The starting design is a 74-residue minibinder that sets two helices and their connecting loop against a PLAT domain-containing protein from Streptomyces roseochromogenus. Nothing here is measured in a laboratory: all structures and effects on binding are computed.

Target: MSAQATTNDINCRTDTSYWHVDNTATGNTQAHLRVYVTTCWDTDNLGHFTADSKATIAGDGVGGLIDATMTFDQPVATESGVDIRVWDGNAHMRTTPVGLPWPYYDYNFHVHSSVLRGLDNVPNIADTTVSPDTSSNDYTINPTGPE

Starting design: KVDMKKIKLYMDFLLKILKRKKKNGLIKNSKSLFKAFDSFNKKIEELKKEGLLSDEEIKEIEDFFEEFKKVKKQ

Predicted structure:
């Protein structure tokens, strides 16, 4: 029986960015998006993220009037240097009036997130963007909200 | 040993995020960014006291601090 490794403390931190999907003609917000970037690292390997690190996205329709259903193809993380992890993924959101399957609207957008591992006692930082995946001008996606 | 490439990347990330926050009117909603900046500043002061940064590296970092604070104030 081999000795059980007991030193592998995984630390994780989630960075959240907030976005609105806005109608171009009226400027009214149709949906809220949140991108969660969770970075995890082994305390014994200060310079490197573990495989537990991930990016996800969630969306909600506005103000109890609109339902939103989302899918996000969880991207494979890439290393862009020793201490950088990058996610690129496409998301699809469908909105409907609350409680109804119709009428619906479809939104396609791309999520790009880069996270840099900080120095000792310096927090990791994330730089996330969300952009429309189409040339359609029916909506824009704009950053907003708290940290 | 000090990895100046990593320090430069960190400074670039801080500035890029700050500029985006400013462009979108979100400076007041940037507590985590400013905590990161403060922590980075403390770490740089430690490295300076330990003699681990060259004069050229210190100048580059101080130029960053000036730029960051200037953008934040506007």
């Amino acid at each position: 029986m081999s000795a059980q490794a007991t030193t592998n403390d995984i630390n994780c931190r989630t960075d959240t960015s907030y976005w609105h999907v806005d109608n171009t003609a009226t400027g009214n917000t149709q949906a809220h998006l949140r991108v969660y970037v969770t970075t995890c690292w082994d305390t014994d390997n200060l310079g490197h993220f573990t495989a537990d690190s991930k990016a996800t996205i969630a969306g909600d329709g506005v103000g109890g009037l609109i339902d939103a259903t989302m899918t996000f193809d969880q991207p494979v993380a890439t290393e862009s240097g020793v201490d950088i992890r990058v996610w690129d993924g496409n998301a699809h959101m469908r909105t409907t009036p609350v409680g109804l399957p119709w009428p619906y609207y479809d939104y396609n957008f791309h999520v790009h997130s880069s996270v840099l591992r900080g120095l000792d006692n310096v927090p990791n930082i994330a730089d996330t963007t969300v952009s429309p995946d189409t040339s359609s001008n029916d909506y824009t996606i704009n950053p907003t909200g708290p940290e | 040993k000090v990895d100046m490439k990593k320090i430069k990347l960190y400074m670039d990330f801080l500035l890029k995020i700050l500029k985006r926050k400013k462009k979108n009117g979100l400076i007041k909603n940037s507590k985590s960014l400013f905590k990161a900046f403060d922590s980075f500043n403390k770490k740089i002061e430690e490295l300076k006291k330990e003699g681990l940064l060259s004069d050229e590296e210190i100048k580059e970092i101080e130029d960053f601090f000036e730029e960051f604070k200037k953008v934040k104030k506007q």

Binder helix 1 lies across the target's strand residues Leu116, Ile125 and Asp127. The connecting loop meets the target from Pro143 to Pro146, and helix 2 rests against the target loop carrying Leu119 and Val122. Residue numbers above 74 always belong to the target. Each round alters the parent sequence, the best design so far.

## Round 1

Problem: Should I expect Leu9Asn with Phe13Gly to leave binding intact, or change it?

Solution: Change it, for the worse, in the prediction. Binder Leu9 touches Leu116, whereas Asn9 hydrogen-bonds to Asp83. Phe13 covers Ser114, Leu116, Ile125 and Asp127, but glycine only grazes Leu116. Lost hydrophobic cover is a likely cause, though the two substitutions cannot be separated.

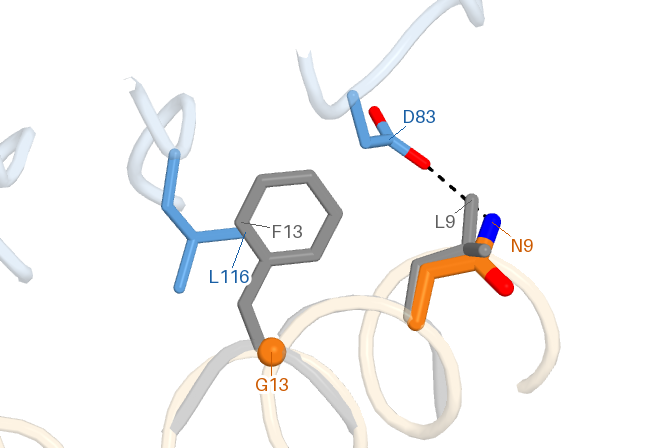
Phe13Gly and Leu9Asn near Asp83 and Leu116, with the old binder laid onto the new pose (old side chains gray, new orange, target blue). Dashes in these pictures mark polar contacts in a single prediction; only those that persist from model to model count as bonds in the text.

## Round 2

Problem: Would Phe40Ile hurt how this binder sticks to the target?

Solution: No, the model suggests no real effect. This helix 2 side chain moves from Leu119 to Val122, trading one hydrophobic partner for another. The parent stays.

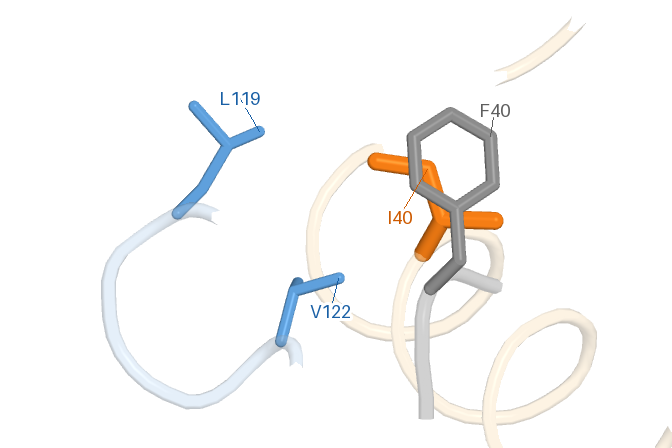
Phe40Ile with target Leu119 and Val122.

## Round 3

Problem: If Tyr10Glu and Ala36Gln went into the binder, would the complex be more or less stable?

Solution: Far less stable, by prediction, and the variant cannot be placed reliably. Binder Tyr10 contacts Leu116, Gly118, Val122 and Ile125 and hydrogen-bonds to the Pro123 backbone; Ala36 skims the same patch. A charge and a larger polar group plausibly suit this greasy surface poorly.

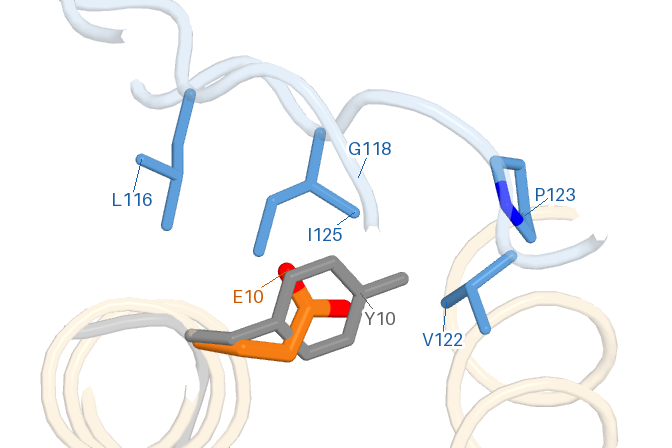
Tyr10Glu, laid onto the earlier pose, with target Leu116, Val122, Pro123 and Ile125.

## Round 4

Problem: Does the variant with Asn29Tyr and Leu47Tyr outperform the parent sequence?

Solution: Yes, it is predicted to bind better. In the binder's loop, Tyr29 keeps asparagine's contacts with Gly145 and Pro146 but loses the backbone hydrogen bond. On helix 2, Tyr47 brushes Leu119, where leucine had no regular partner, and nearby Lys43 gains a hydrogen bond to the Asp120 backbone. Aromatic rings often sit well against proline, but either substitution could be responsible. Both are carried forward.

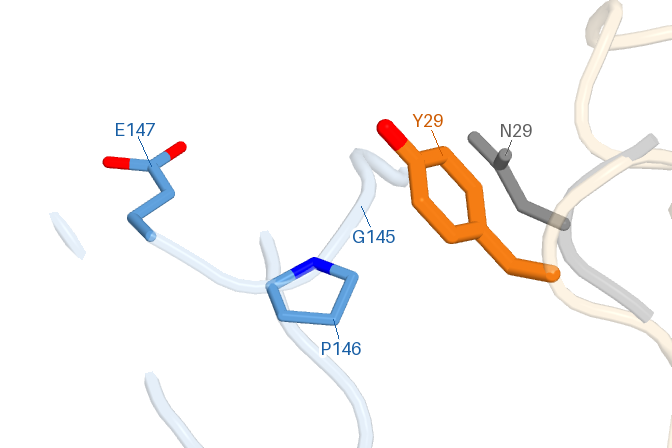
Asn29Tyr with target Gly145, Pro146 and Glu147.

## Round 5

Problem: Would the variant with Lys6Ala and Lys16Arg bind less well than the parent sequence?

Solution: Yes, less well, the model says. On helix 1, Lys6 touches Leu119 and hydrogen-bonds to the Gly118 backbone, although it sits near the similarly charged Arg117. Alanine hardly reaches this loop. Arg16 also loses lysine's salt bridge to Asp127, so either change could matter.

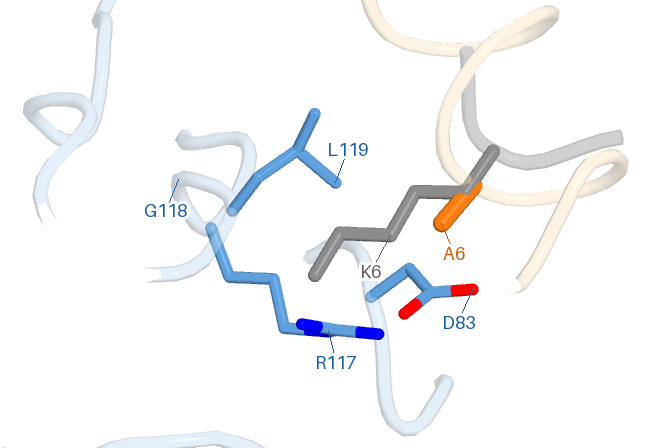
Lys6Ala with target Asp83, Arg117, Gly118 and Leu119.

## Round 6

Problem: Should I expect Phe13Met with Asn24Gln to leave binding intact, or change it?

Solution: The predicted change is for the worse. Binder Met13 keeps phenylalanine's partners and adds Ala126, while Gln24 touches Pro143 as asparagine does. The contacts do not explain the decline; perhaps a flexible chain covers the strands less well than a flat ring.

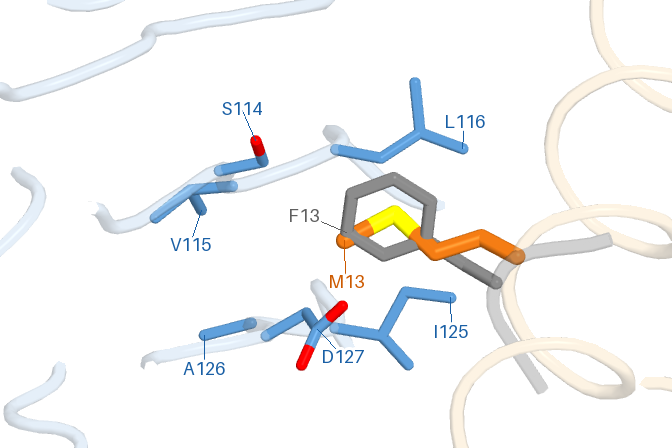
Phe13Met with target Ser114, Leu116, Ile125, Ala126 and Asp127.

## Round 7

Problem: Would Lys43Tyr hurt how this binder sticks to the target?

Solution: Yes, it is predicted to hurt. Both side chains reach from helix 2 to Leu119, Asp120 and Val122, but tyrosine loses the hydrogen bond to the Asp120 backbone. Binder Ile7 also leaves Leu119, and Tyr10 leaves Gly118, suggesting that the ring disturbs the fit around this loop.

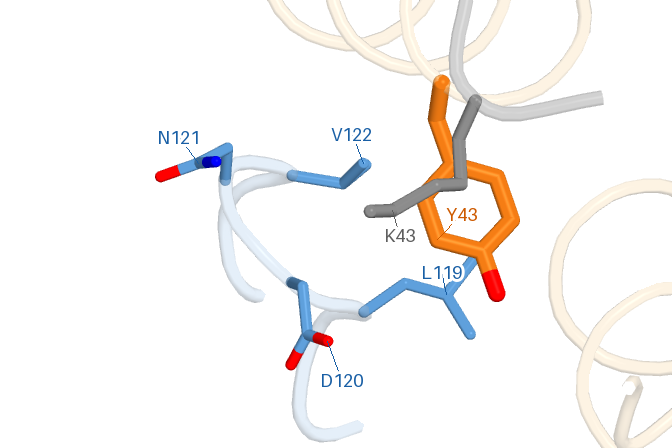
Lys43Tyr with target Leu119, Asp120 and Val122.

## Round 8

Problem: If Lys6Leu went into the binder, would the complex be more or less stable?

Solution: More stable, according to the model. Leucine gives up the hydrogen bond to Gly118 but nestles against Asp83, Leu116, Arg117 and Leu119. The positive charge beside Arg117 disappears, and binder Asp3 forms a salt bridge with that arginine. Fuller packing and better charge pairing probably both contribute. This variant becomes the parent sequence.

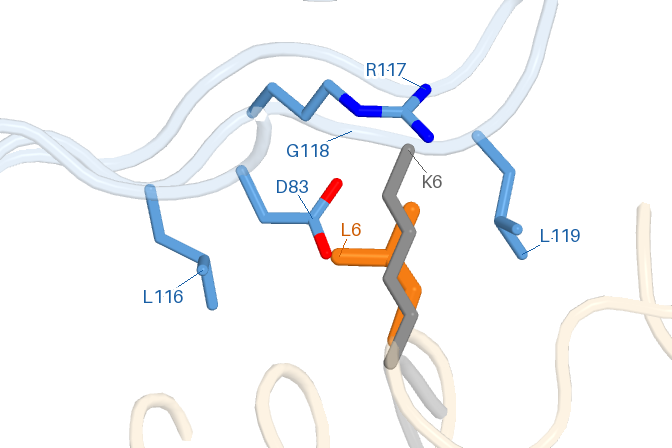
Lys6Leu with target Asp83, Leu116, Arg117 and Leu119.

## Round 9

Problem: Does the variant with Lys16Leu and Arg20His outperform the parent sequence?

Solution: No, its predicted binding is far worse. Lys16 and Arg20, one turn apart on helix 1, both form salt bridges with Asp127. Leucine only grazes it, and histidine offers a hydrogen bond instead. The aspartate appears to need a positive partner, though neither substitution is tested alone.

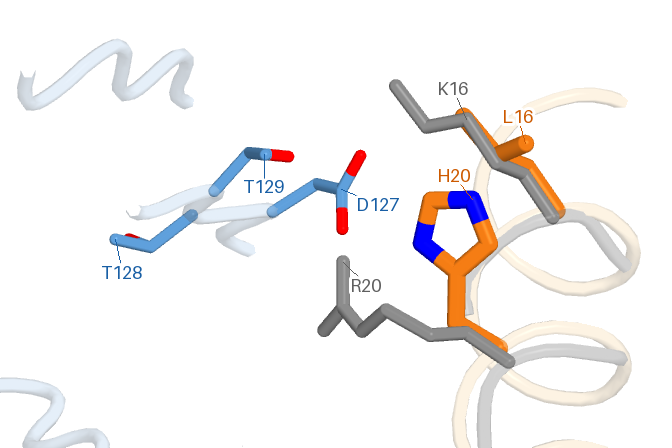
Arg20His and Lys16Leu with target Asp127, Thr128 and Thr129.

## Round 10

Problem: Would the Ser32Gln variant bind less well than the parent sequence?

Solution: No, it is expected to bind about as well. Neither side chain at this helix 2 position keeps a lasting contact with the target. The parent stays.

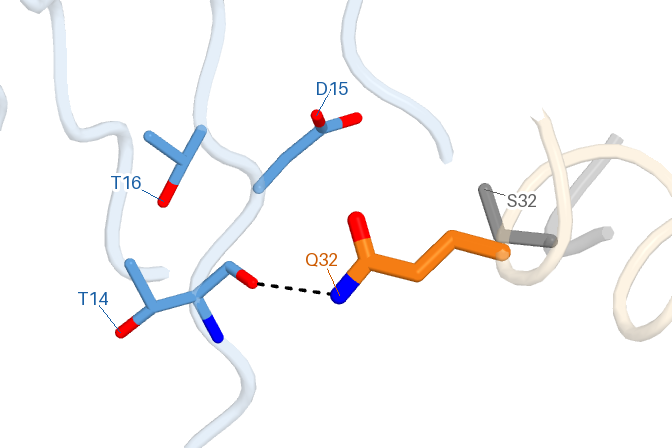
Ser32Gln with target Thr14, Asp15 and Thr16.

## Round 11

Problem: Should I expect Leu9Lys to leave binding intact, or change it?

Solution: Leave it intact, in the prediction. Binder Lys9 still touches Leu116, presumably through its hydrocarbon stem, and adds a salt bridge to Asp83. The new charge pair brings no clear gain, so Leu9 stays.

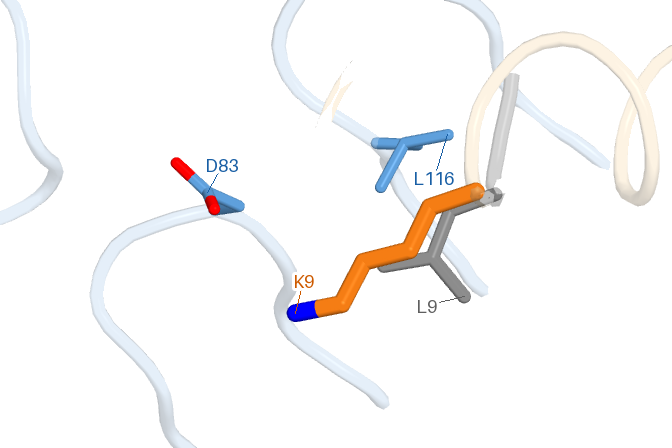
Leu9Lys with target Asp83 and Leu116.

## Round 12

Problem: Would Lys16Arg hurt how this binder sticks to the target?

Solution: No, the model finds no real effect. This time binder Arg16 preserves the salt bridge to Asp127. That points toward Lys6Ala as the trouble in round 5, although the parent differs. Lys16 stays.

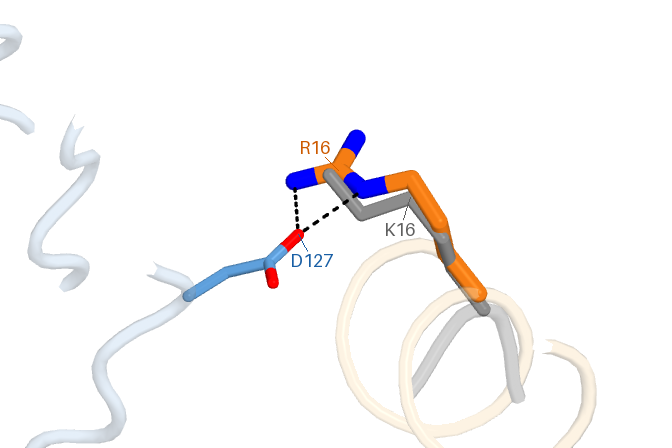
Lys16Arg with target Asp127.

## Round 13

Problem: If Phe40Trp and Lys43Arg went into the binder, would the complex be more or less stable?

Solution: Less stable, as modelled. On helix 2, Phe40 rests against Leu119, whereas tryptophan only skims Leu119 and Val122. Arg43 keeps the backbone hydrogen bond to Asp120 and adds a salt bridge with it. The larger side chains may fit this loop poorly, but the blame cannot be assigned.

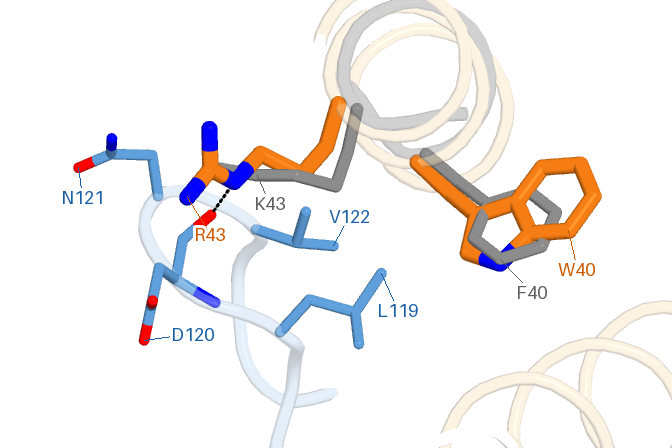
Lys43Arg and Phe40Trp with target Leu119, Asp120 and Val122.

## Round 14

Problem: Does the variant with Leu6Ala and Ser39Ile outperform the parent sequence?

Solution: No, it is predicted to fall far short. Binder Ala6 retains only Leu119 among leucine's partners, and position 39 on helix 2 shifts from Val122 to Pro123. Lys16 also loses its salt bridge to Asp127. Space left empty at position 6 is a plausible cause, though Ile39 may contribute.

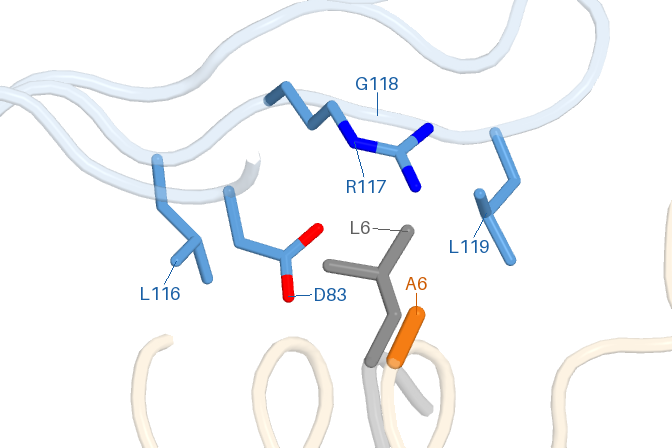
Leu6Ala with target Asp83, Leu116, Arg117 and Leu119.

## Round 15

Problem: Would the Leu6Arg variant bind less well than the parent sequence?

Solution: Yes, its computed binding is weaker. Binder Arg6 gains a salt bridge to Asp83 and hydrogen bonds to the Arg117 and Gly118 backbone. However, it leaves Leu116 and restores a positive charge beside Arg117, which loses its salt bridge to binder Asp3. These costs seem to outweigh the gains.

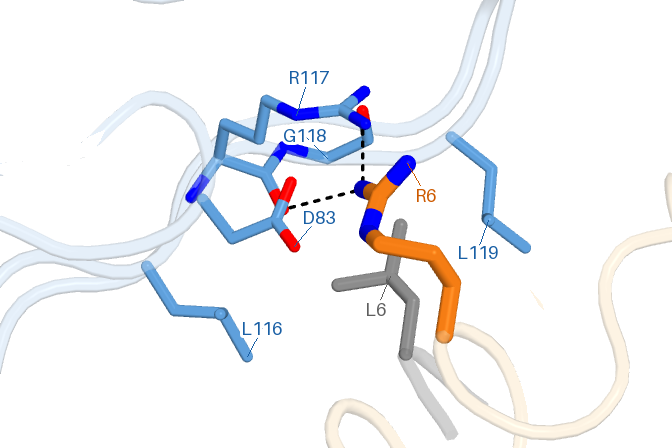
Leu6Arg with target Asp83, Leu116, Arg117 and Gly118.

## Round 16

Problem: Should I expect Ile7Val with Leu18Val to leave binding intact, or change it?

Solution: Predicted binding stays about the same. On helix 1, Val7 still reaches Leu119, and position 18 has no regular target partner before or after. Trimming these side chains seems to cost little, and the parent stays.

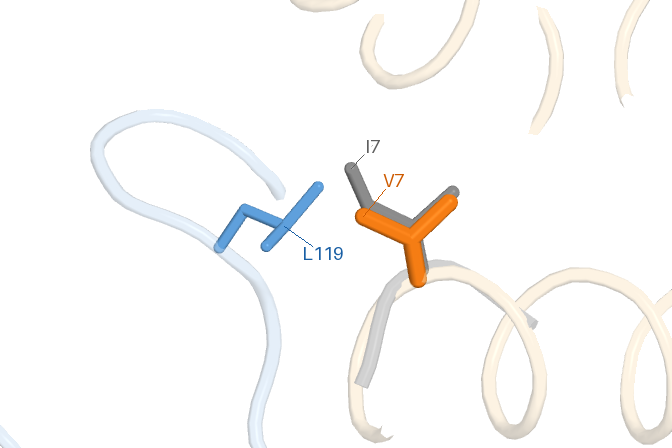
Ile7Val with target Leu119.

## Round 17

Problem: Would Tyr10Lys hurt how this binder sticks to the target?

Solution: Yes, it is predicted to hurt badly. Binder Lys10 keeps the Leu116 contact and the hydrogen bond to the Pro123 backbone, but loses Gly118, Val122 and Ile125. Leu6 also slips off Leu116 and Arg117. The hydrogen bond is apparently not enough without the ring's broad hydrophobic cover, which also fits round 3.

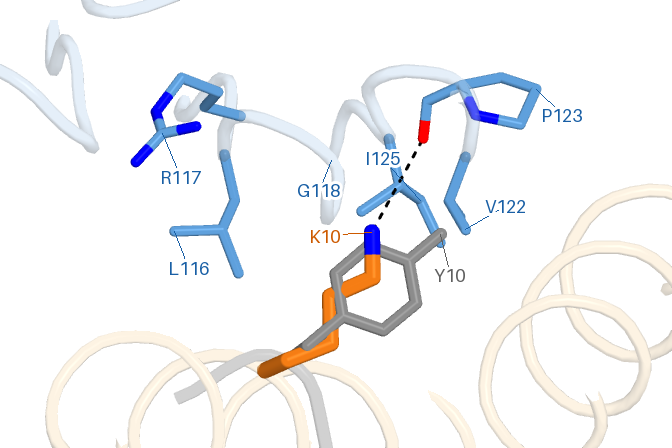
Tyr10Lys with target Leu116, Gly118, Val122, Pro123 and Ile125.

## Round 18

Problem: If Phe13Gly and Lys31Gly went into the binder, would the complex be more or less stable?

Solution: Much less stable, by prediction, with no dependable placement on the target. Binder Phe13 spans Ile84, Ser114, Leu116, Ile125 and Asp127, while Lys31 on helix 2 has no lasting partner. Losing the ring is the likelier cause, though glycine may also loosen either helix.

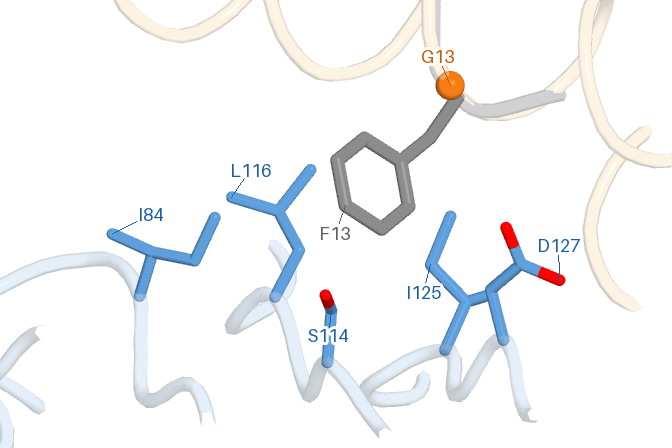
Phe13Gly, laid onto the earlier pose, with target Ile84, Ser114, Leu116, Ile125 and Asp127.

## Round 19

Problem: Does the Leu6Val variant outperform the parent sequence?

Solution: No, it is predicted to bind far worse. Binder Val6 touches Leu119 but loses Asp83, Leu116 and Arg117, and the Asp3 salt bridge to Arg117 disappears. Being hydrophobic seems insufficient here: valine is shorter than leucine and less suited to a helix.

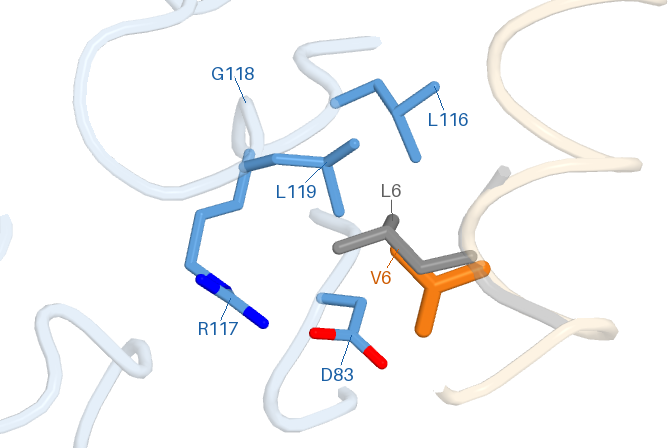
Leu6Val with target Asp83, Leu116, Arg117 and Leu119.

## What this target wants

The best design comes from round 8 and carries Lys6Leu, Asn29Tyr and Leu47Tyr. It is predicted to bind far better than the start, and its interface is modelled with confidence.

Final design: KVDMKLIKLYMDFLLKILKRKKKNGLIKYSKSLFKAFDSFNKKIEEYKKEGLLSDEEIKEIEDFFEEFKKVKKQ

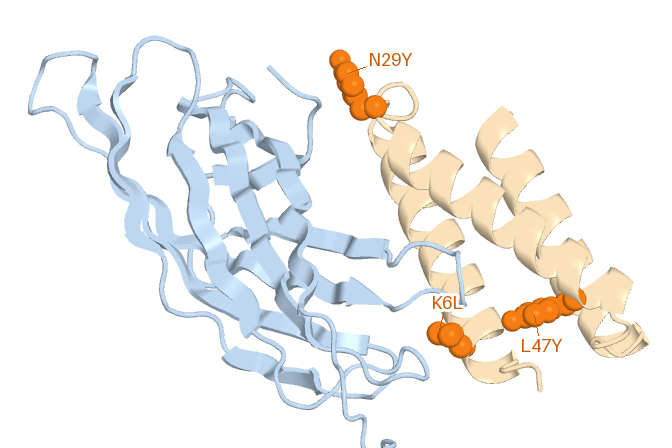
The final complex, with the target pale blue, the binder pale orange and side chains that differ from the start as orange spheres.

The predictions favor a hydrophobic stripe along helix 1: leucine at 6, tyrosine at 10 and phenylalanine at 13, together covering the target around Leu116, Leu119 and Ile125. They also favor positive side chains at 16 and 20 facing Asp127, with lysine or arginine serving at 16.

On helix 2, the predictions favor Lys43 against the Asp120 backbone and a moderately sized hydrophobic residue, phenylalanine or isoleucine, at 40. Tyr29 and Tyr47 are supported only as a pair, and Tyr47 has no consistent target contact in the final model. Binder positions 7, 9, 18 and 32 tolerate some change.

They disfavor short or positive side chains at 6, charges at 10, losing the ring at 13, removing both charges facing Asp127, and tyrosine at 43. An extra salt bridge is no guarantee of better predicted binding, especially when it costs hydrophobic contact.